An arginine flanked by hydrophobic loops marked the binding site on the target, the beta subunit of an aromatic-ring-hydroxylating dioxygenase from Sphingomonadaceae.

Target sequence: MNDQMAQRVDRFNALYGFYIDEKLEKWSSLFSEQCEYRITSKQNELTGLPAGFLFFESRDAMDDRVASLLHSNIYPEMALRHINAPCIITEITDGVIHASSNFVVFETRSQSDVFPYAAGRYIDELIENRDSGFEIRKRVCVIDNDIVRTLMAMPL

Starting minibinder, 82 residues: GVEETMDALEEEVEEYLEQGNDKLMLFQLDYMLNYARQARSLEGVARVERLVERLAEAGHLDEESVEFFQSQIEYTRARLAQ

A model of the two together, with the target as the first chain:
Amino acid sequence: MNDQMAQRVDRFNALYGFYIDEKLEKWSSLFSEQCEYRITSKQNELTGLPAGFLFFESRDAMDDRVASLLHSNIYPEMALRHINAPCIITEITDGVIHASSNFVVFETRSQSDVFPYAAGRYIDELIENRDSGFEIRKRVCVIDNDIVRTLMAMPL
Amino acid sequence: GVEETMDALEEEVEEYLEQGNDKLMLFQLDYMLNYARQARSLEGVARVERLVERLAEAGHLDEESVEFFQSQIEYTRARLAQ
Repeated sequence: MNDQMAQRVDRFNALYGFYIDEKLEKWSSLFSEQCEYRITSKQNELTGLPAGFLFFESRDAMDDRVASLLHSNIYPEMALRHINAPCIITEITDGVIHASSNFVVFETRSQSDVFPYAAGRYIDELIENRDSGFEIRKRVCVIDNDIVRTLMAMPL
Repeated sequence: GVEETMDALEEEVEEYLEQGNDKLMLFQLDYMLNYARQARSLEGVARVERLVERLAEAGHLDEESVEFFQSQIEYTRARLAQ
């Protein structure tokens, strides 16, 4: 039972990575209109500090971030590549699928080698729908990086 | 409220600065700006702008970071004026 759900979640995560890497303007469409997206570190989670690296509470906020990135000159100079591991379904209750999956994102800049951008895990609350198979109600990106090479302007 | 939240976020910027952790300070600045945008607070945006200027003058922000934040502040101010 969870194997079939996990396969569907894995395909959805592949679509997520494709949108973020290739079609950034479609990234927010994978989220519920009312949603939570956060990037935080393991240290922040352990200490209980309220701030993370990035926080959006709606699809509209995510769209505003994407638009602001397209306004700046940073976006065209780097390529990201998301690699996601198979997920673990931790719970299905009240129509909400709770899942976790590991990720690594690589960056490539013009005339440069490939570097790790971030590595960590997604902690998710997903809701089924007919169009894309799922909507993300909550995605918390917990990164393992203690040392960050540059400002993480691009989403994970 | 918004002012109280901005106070707390700025305190965290100062905390990272005191620790010598300029990189996490940068992330916290970005968080502050995204919060002000989401709260639709022009006063919050102006507050971030003054903080960026102060940190840049003190040598805690490189040229690329200053350019990024100035562009983001410009965009946000224009967006909120609509």

That arginine, target Arg65, formed a salt bridge with binder Asp30. Binder helix 2 lay along the target loops around Phe53 and Leu151, while helix 4 met the target helix bearing Ser68. All structures were predicted, and every effect came from comparing computed interfaces rather than from measurement. Each mutant was built on the best design so far, called the parent. Changes were always in the binder, and the partners they touched belonged to the target.

The first mutant changed Asn34 to Ile and Gln72 to Arg, replacing hydrogen-bond partners of Arg65 and Ser68, respectively. It scored below the parent. It could not be placed reliably on the target, though a new positive charge near Arg65 was a plausible liability.

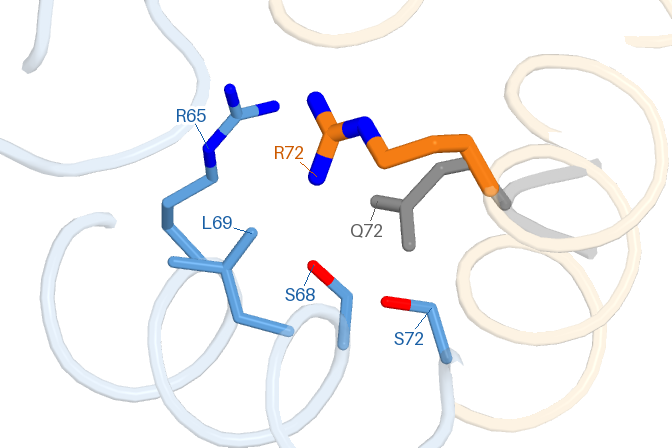
Gln72 to Arg overlaid on the parent's pose, with the old side chain gray, the new one orange, and target residues including Arg65 and Ser68 blue. Here and below, any dashes link polar atoms that lie close in one sampled model; only those that persist from model to model count as bonds in the text.

Lys23 to Ala and Phe27 to Leu shortened a lysine bonded to the Val148 backbone and replaced a ring resting against Phe53, Val148, Leu151 and Met152. The pair was predicted to be neutral and was not kept. Ala23 touched Val148 and Arg149, and Leu27 retained Phe53 and Val148, suggesting that neither original side chain was essential.

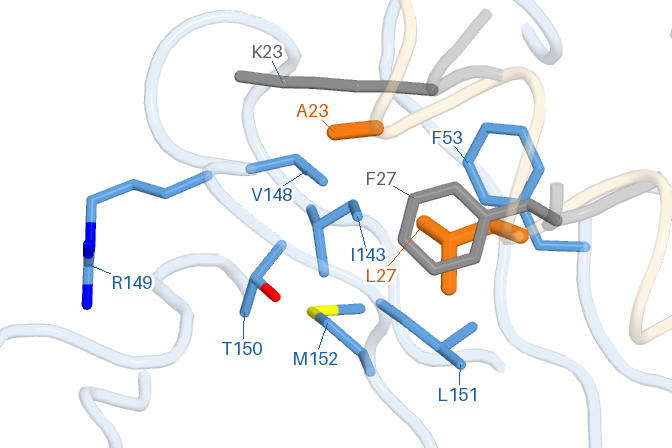
Phe27 to Leu and Lys23 to Ala beside target Phe53, Val148 and Arg149.

Next came Glu12 to Ile, Lys23 to Val and Tyr75 to Phe. Glu12, in helix 1, had grazed Ala51, Lys23 had bonded to Val148, and binder Tyr75 had covered Ala67, Ser68 and His71. The modelled interaction got stronger, and this mutant became the parent. Ile12 met Pro50, Val23 met Thr150, and Phe75 kept the tyrosine's partners. Trading charges for nonpolar contact with the loops may have helped, although no change was isolated.

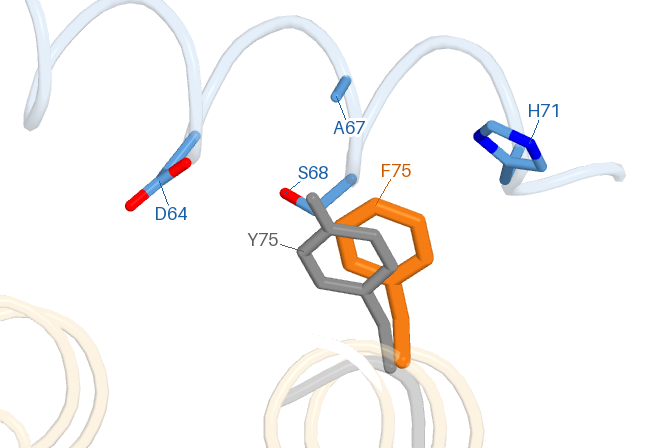
Tyr75 to Phe against target Ala67, Ser68 and His71.

Leu26 to Ile, Arg37 to Gln and Phe75 to Val altered a marginal contact with Leu151, an arginine lying against Asp64 near Arg65, and the ring on the target helix. Together they were predicted to weaken binding. Ile26 reached Leu151 and Gln37 stayed on Asp64, but Val75 touched only Ser68, probably being too small to span the ring's patch.

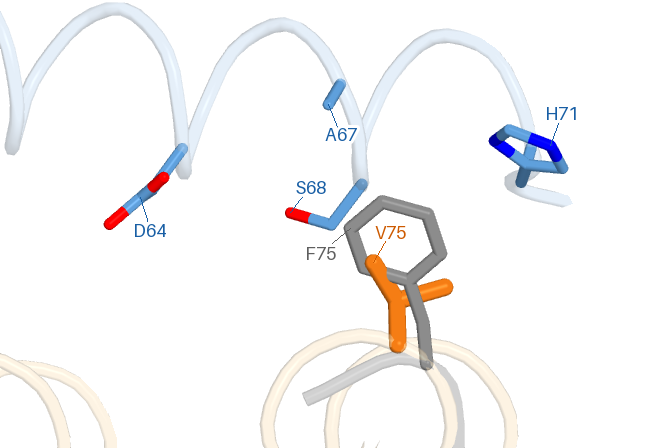
Phe75 to Val near target Ala67, Ser68 and His71.

Another mutant combined Asp30 to Asn at the salt bridge, Arg37 to Lys beside Asp64, and Phe68 to Leu, where the ring had contacted target Tyr75, Leu151 and Ala153. It scored far below the parent. With no dependable pose to inspect, loss of the charge pair or the ring could only be suspected.

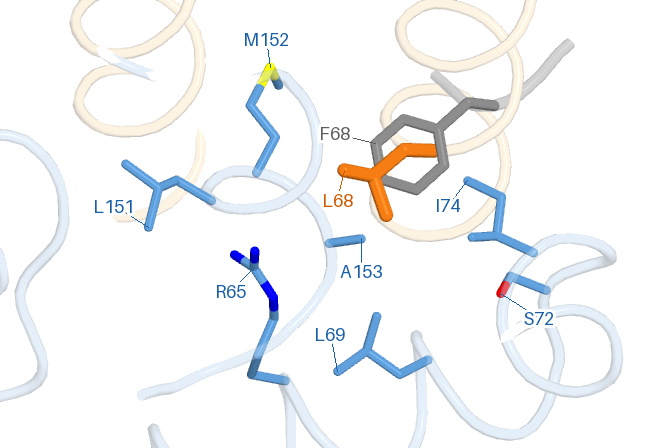
Phe68 to Leu among target Ile74, Leu151 and Ala153.

Leu26 to Ile, at the edge of Leu151, was then joined by Asp30 to Gly and Gln38 to Met. Asp30 had paired with Arg65, and Gln38 had hydrogen-bonded to the backbone of Phe55 and Glu57. Predicted binding fell sharply. The binder's placement was uncertain, but neither glycine nor methionine could reproduce those polar bonds, and glycine may also have destabilized the helix.

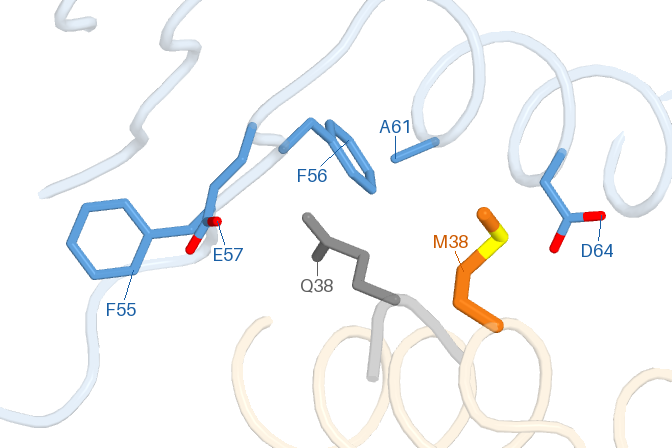
Gln38 to Met beside target Phe55, Phe56 and Glu57.

Leu24 to Met and Phe27 to Ile varied residues on Phe53, while Arg79 to Phe removed a salt bridge to Asp64. The modelled interaction was essentially unchanged, so the parent stayed. Met24 and Ile27 still touched Phe53, and Phe79 leaned on Asp64, implying that this salt bridge was dispensable here.

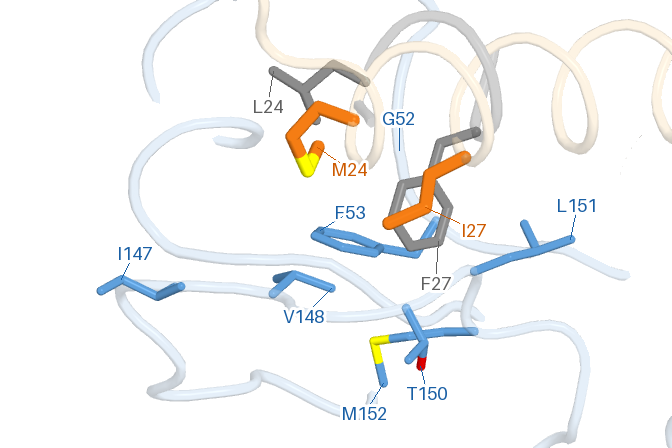
Phe27 to Ile and Leu24 to Met around target Phe53, Val148 and Leu151.

Leu26 to Phe, Phe68 to Leu and Ser71 to Ile followed. Phe68 had rested on Leu151 and its neighbours, whereas Leu26 had only brushed Leu151, and Ser71 had skimmed Ser72 and Ile74. The combination was predicted to be strongly deleterious. The binder shifted, with Leu68 and Ile71 on Ser68 and Phe26 hardly reaching Thr150. The ring at 68 may have helped to hold helix 4 in register.

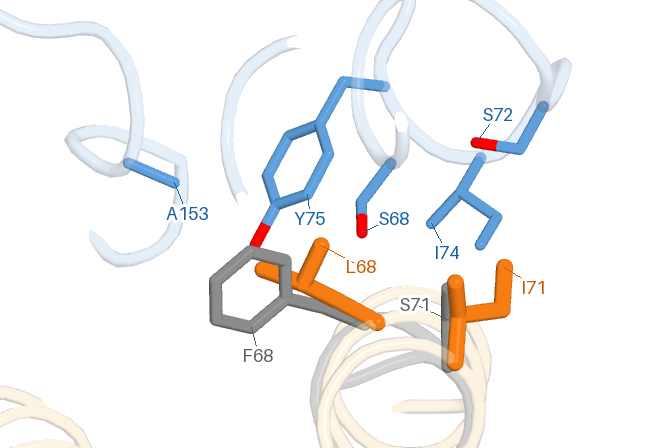
Phe68 to Leu and Ser71 to Ile near target Ser68 and Ile74, with the parent overlaid on the new pose.

Phe75 to Gln and Arg79 to His replaced the ring over Ala67, Ser68 and His71 and the salt bridge to Asp64. The modelled interaction got much weaker. His79 hydrogen-bonded to Asp64, but Gln75 scarcely met Ser68, and the binder moved, shedding contacts along helix 2. Since Arg79 had been replaceable earlier, the missing ring was the likelier cause.

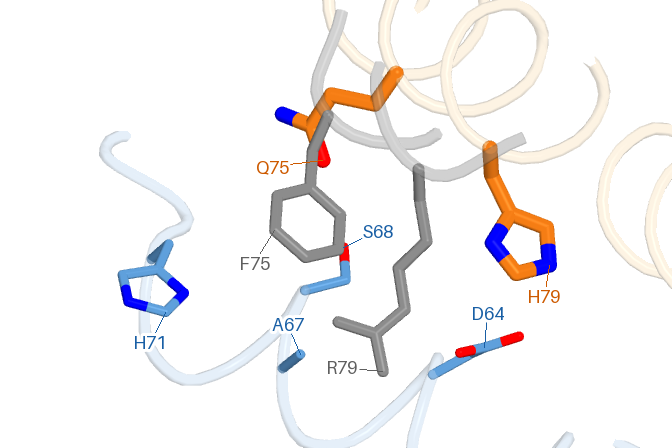
Phe75 to Gln and Arg79 to His facing target Asp64, Ser68 and His71.

Tyr16 to Trp, Arg37 to Lys and Phe68 to Tyr made conservative swaps at a faint contact with Leu49, beside Asp64, and on the Leu151 patch, respectively. This mutant scored below the parent. Trp16 found no stable partner, Lys37 bonded to the Asp64 backbone, and Tyr68 touched Ile74, Leu151 and Ala153. These contacts did not clearly explain the decline.

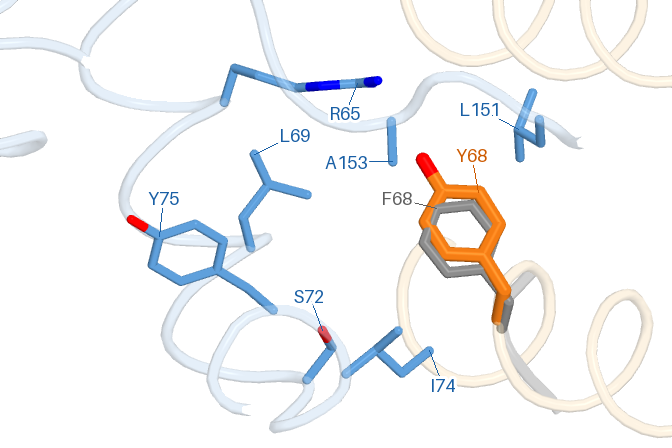
Phe68 to Tyr among target Ile74, Leu151 and Ala153.

Asp30 to Glu lengthened the acid that met Arg65 and Leu151, and Arg37 to Asn removed a positive charge near Arg65. The changes were predicted to weaken binding. Glu30 kept the salt bridge and Asn37 bonded to Asp64, yet both positions 27 and 30 lost Leu151. The shorter aspartate perhaps fitted better between the charge and the hydrophobic loop.

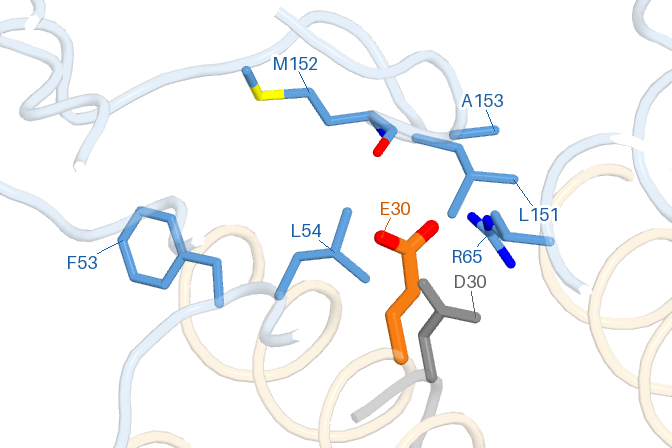
Asp30 to Glu near target Arg65 and Leu151.

Phe27 to Asn was paired with Phe68 to Tyr. The former ring had touched Phe53, Leu151 and Met152, and the latter target Tyr75, Leu151 and Ala153. The mutant scored above the parent and replaced it. Asn27 stayed against Phe53 and Leu151 while hydrogen-bonding to the backbone of Thr150 and Met152, and Tyr68 bonded to Arg65. The small amide probably satisfied loop backbone groups that Phe, Leu and Ile could not.

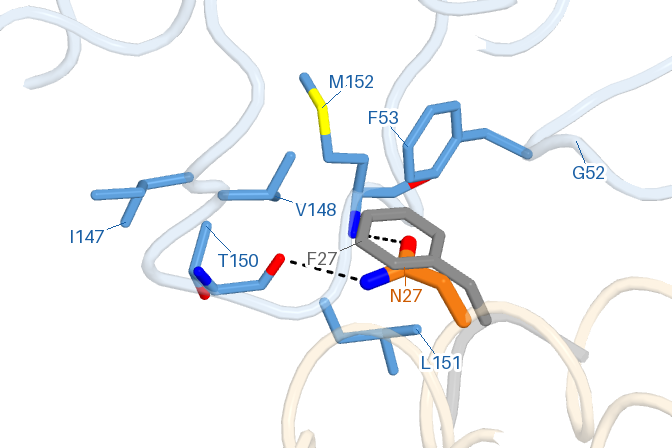
Phe27 to Asn beside target Phe53, Thr150 and Met152.

Arg54 to Glu and Arg77 to Lys, at positions without persistent target contact, accompanied Tyr68 to Phe, which removed the hydroxyl bonded to Arg65. The set was predicted to be beneficial and was carried forward. Phe68 resumed its earlier contacts, and Glu54 and Lys77 stayed off the target, leaving the gain unexplained. The result did suggest that Asn27, more than Tyr68, lay behind the preceding improvement.

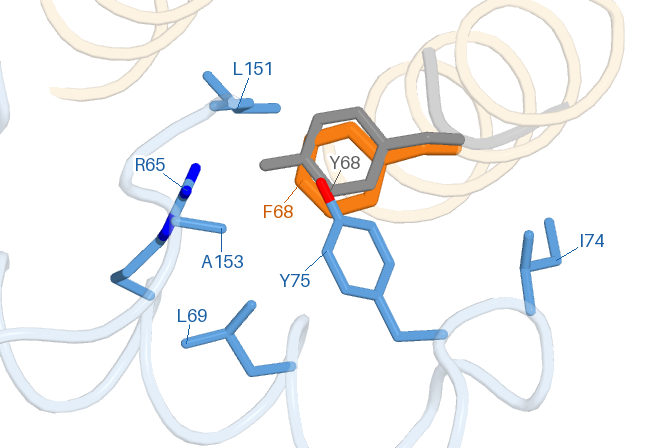
Tyr68 to Phe near target Arg65, Tyr75 and Leu151.

Gln28 to Glu and Phe68 to His altered a hydrogen-bond partner of the Gly52 backbone and the restored ring on Leu151. Predicted binding held level, and the parent was retained. Glu28 kept the backbone bond and added Ala51, while His68 lost Ala153 but bonded to target Tyr75. A flat polar ring apparently served where leucine had not.

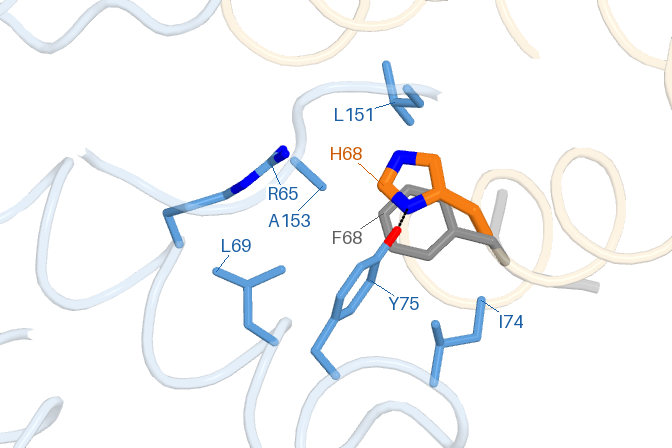
Phe68 to His beside target Tyr75, Leu151 and Ala153.

Asp22 to Thr and Ala78 to Lys, both off the interface, came with Asn34 to Ile, whose amide had bonded to the Phe55 backbone. The predicted effect was neutral, and none was adopted. Ile34 lay against Leu54, Phe55 and Phe56, so nonpolar contact may have offset the lost bond.

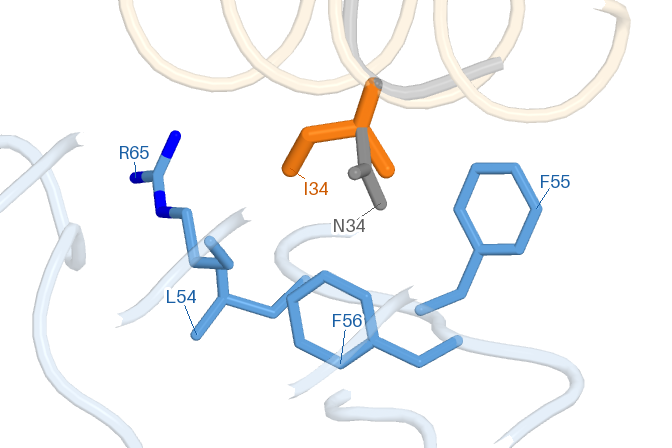
Asn34 to Ile against target Leu54, Phe55 and Phe56.

Asn34 to Ile, again removing the bond to Phe55, was also combined with Leu17 to Val, which had no lasting target contact. This mutant scored on a par with the parent, which stayed in place. Ile34 made the same contacts as before. Its repeated tolerance pointed to Arg72 as the first mutant's problem, although the parent had since changed.

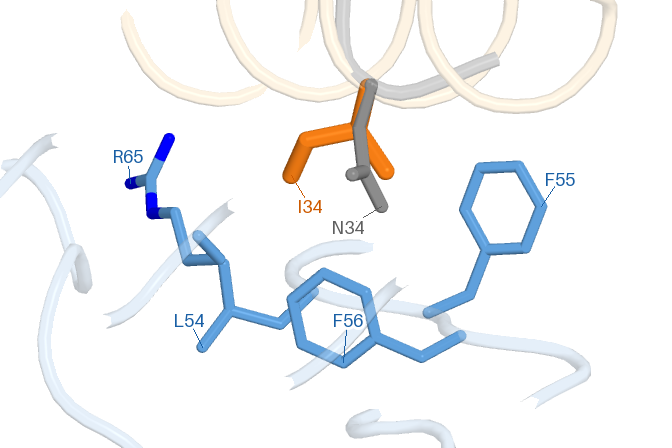
Asn34 to Ile with target Leu54, Phe55, Phe56 and Arg65.

Gln28 to Tyr, Asn34 to Arg and Phe75 to Gly replaced the amides bonded to Gly52 and Phe55 and the ring on the target helix. A large loss of binding was predicted. Tyr28 only grazed Gly52, Arg34 brought positive charge close to Arg65, and Gly75 lost contact with the target. Missing backbone bonds, repulsion and the uncovered patch could all have contributed.

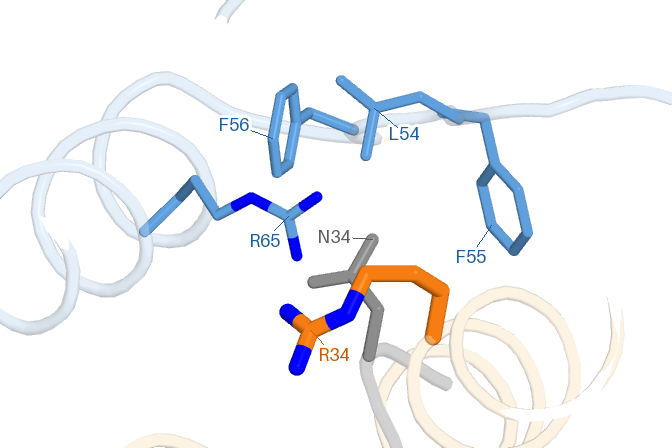
Asn34 to Arg near target Phe55 and Arg65.

Asp30 to Gln, Asn34 to His and Tyr35 to Ile changed the partner of Arg65 and residues lying on Phe55. The mutant scored far below the parent. Gln30 hydrogen-bonded to Arg65 and the backbone of Phe53 and Met152, and His34 and Ile35 still touched Phe55. The new bonds apparently could not repay the loss of the salt bridge and of the Phe55 backbone bonds from positions 34 and 38.

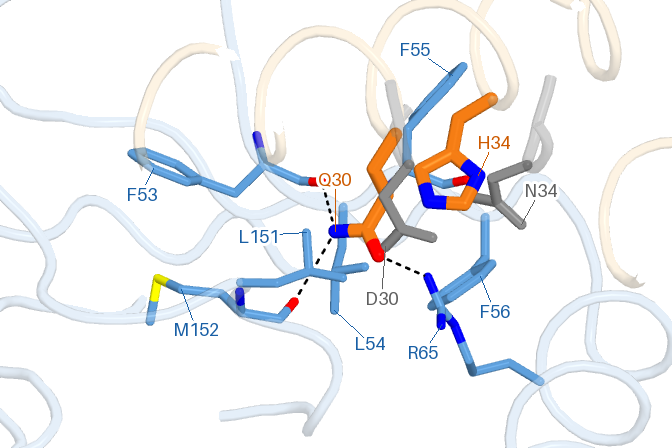
Asp30 to Gln and Asn34 to His by target Phe53, Phe55 and Arg65.

Glu67 to Ile, Gln72 to Phe and Arg79 to Phe made helix 4 more hydrophobic where it had brushed Ile74, hydrogen-bonded to Ser68 and paired with Asp64. The modelled interaction became far weaker. Ile67 met Ile74, Phe72 lay on Arg65 and Ser68, and Phe79 touched Asp64. Because Phe79 had been tolerated before, losing the bonds from Gln72 to Ser68 seemed the likeliest cause.

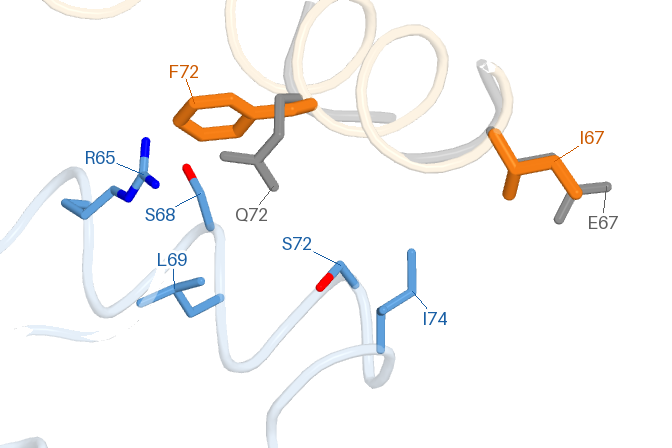
Gln72 to Phe and Glu67 to Ile near target Arg65, Ser68 and Ile74.

The best design was therefore the mutant that restored Phe68, and it scored far above the start, with a confidently predicted interface. Its net changes were Glu12 to Ile, Lys23 to Val, Phe27 to Asn, Arg54 to Glu, Tyr75 to Phe and Arg77 to Lys.

Final sequence: GVEETMDALEEIVEEYLEQGNDVLMLNQLDYMLNYARQARSLEGVARVERLVEELAEAGHLDEESVEFFQSQIEFTKARLAQ

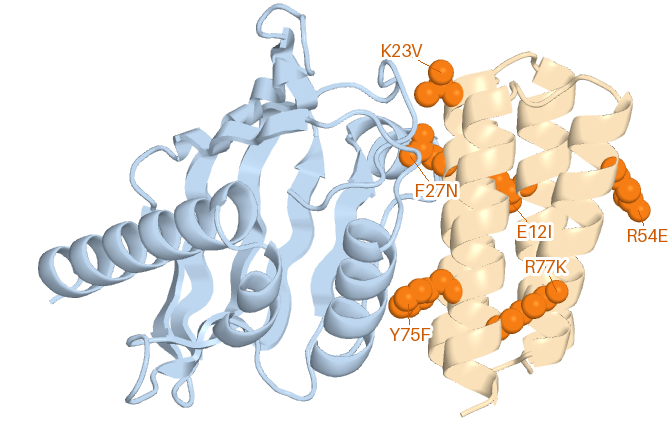
The final complex, with the target pale blue, the binder pale orange and side chains that differ from the start as orange spheres.

Because changes always came in groups, preferences at single positions remained inferences. On binder helix 2, the predictions favored a short acid at 30 for target Arg65, and amides at 27 and 38 for the target backbone around Met152 and Phe55. On helix 4, they favored aromatic rings at 68 and 75, over target Leu151 and the helix around Ala67, with glutamine at 72 bonding to target Ser68. Modest nonpolar residues at 12 and 23 suited the loops, while 34 accepted Asn or Ile, and 24 and 79 allowed some variation. The predictions disfavored mutants that replaced Asp30, Gln38 or Gln72, removed either helix 4 ring, or added arginine near target Arg65. Mutants replacing Arg37 also consistently scored lower, despite its apparent charge conflict with that residue.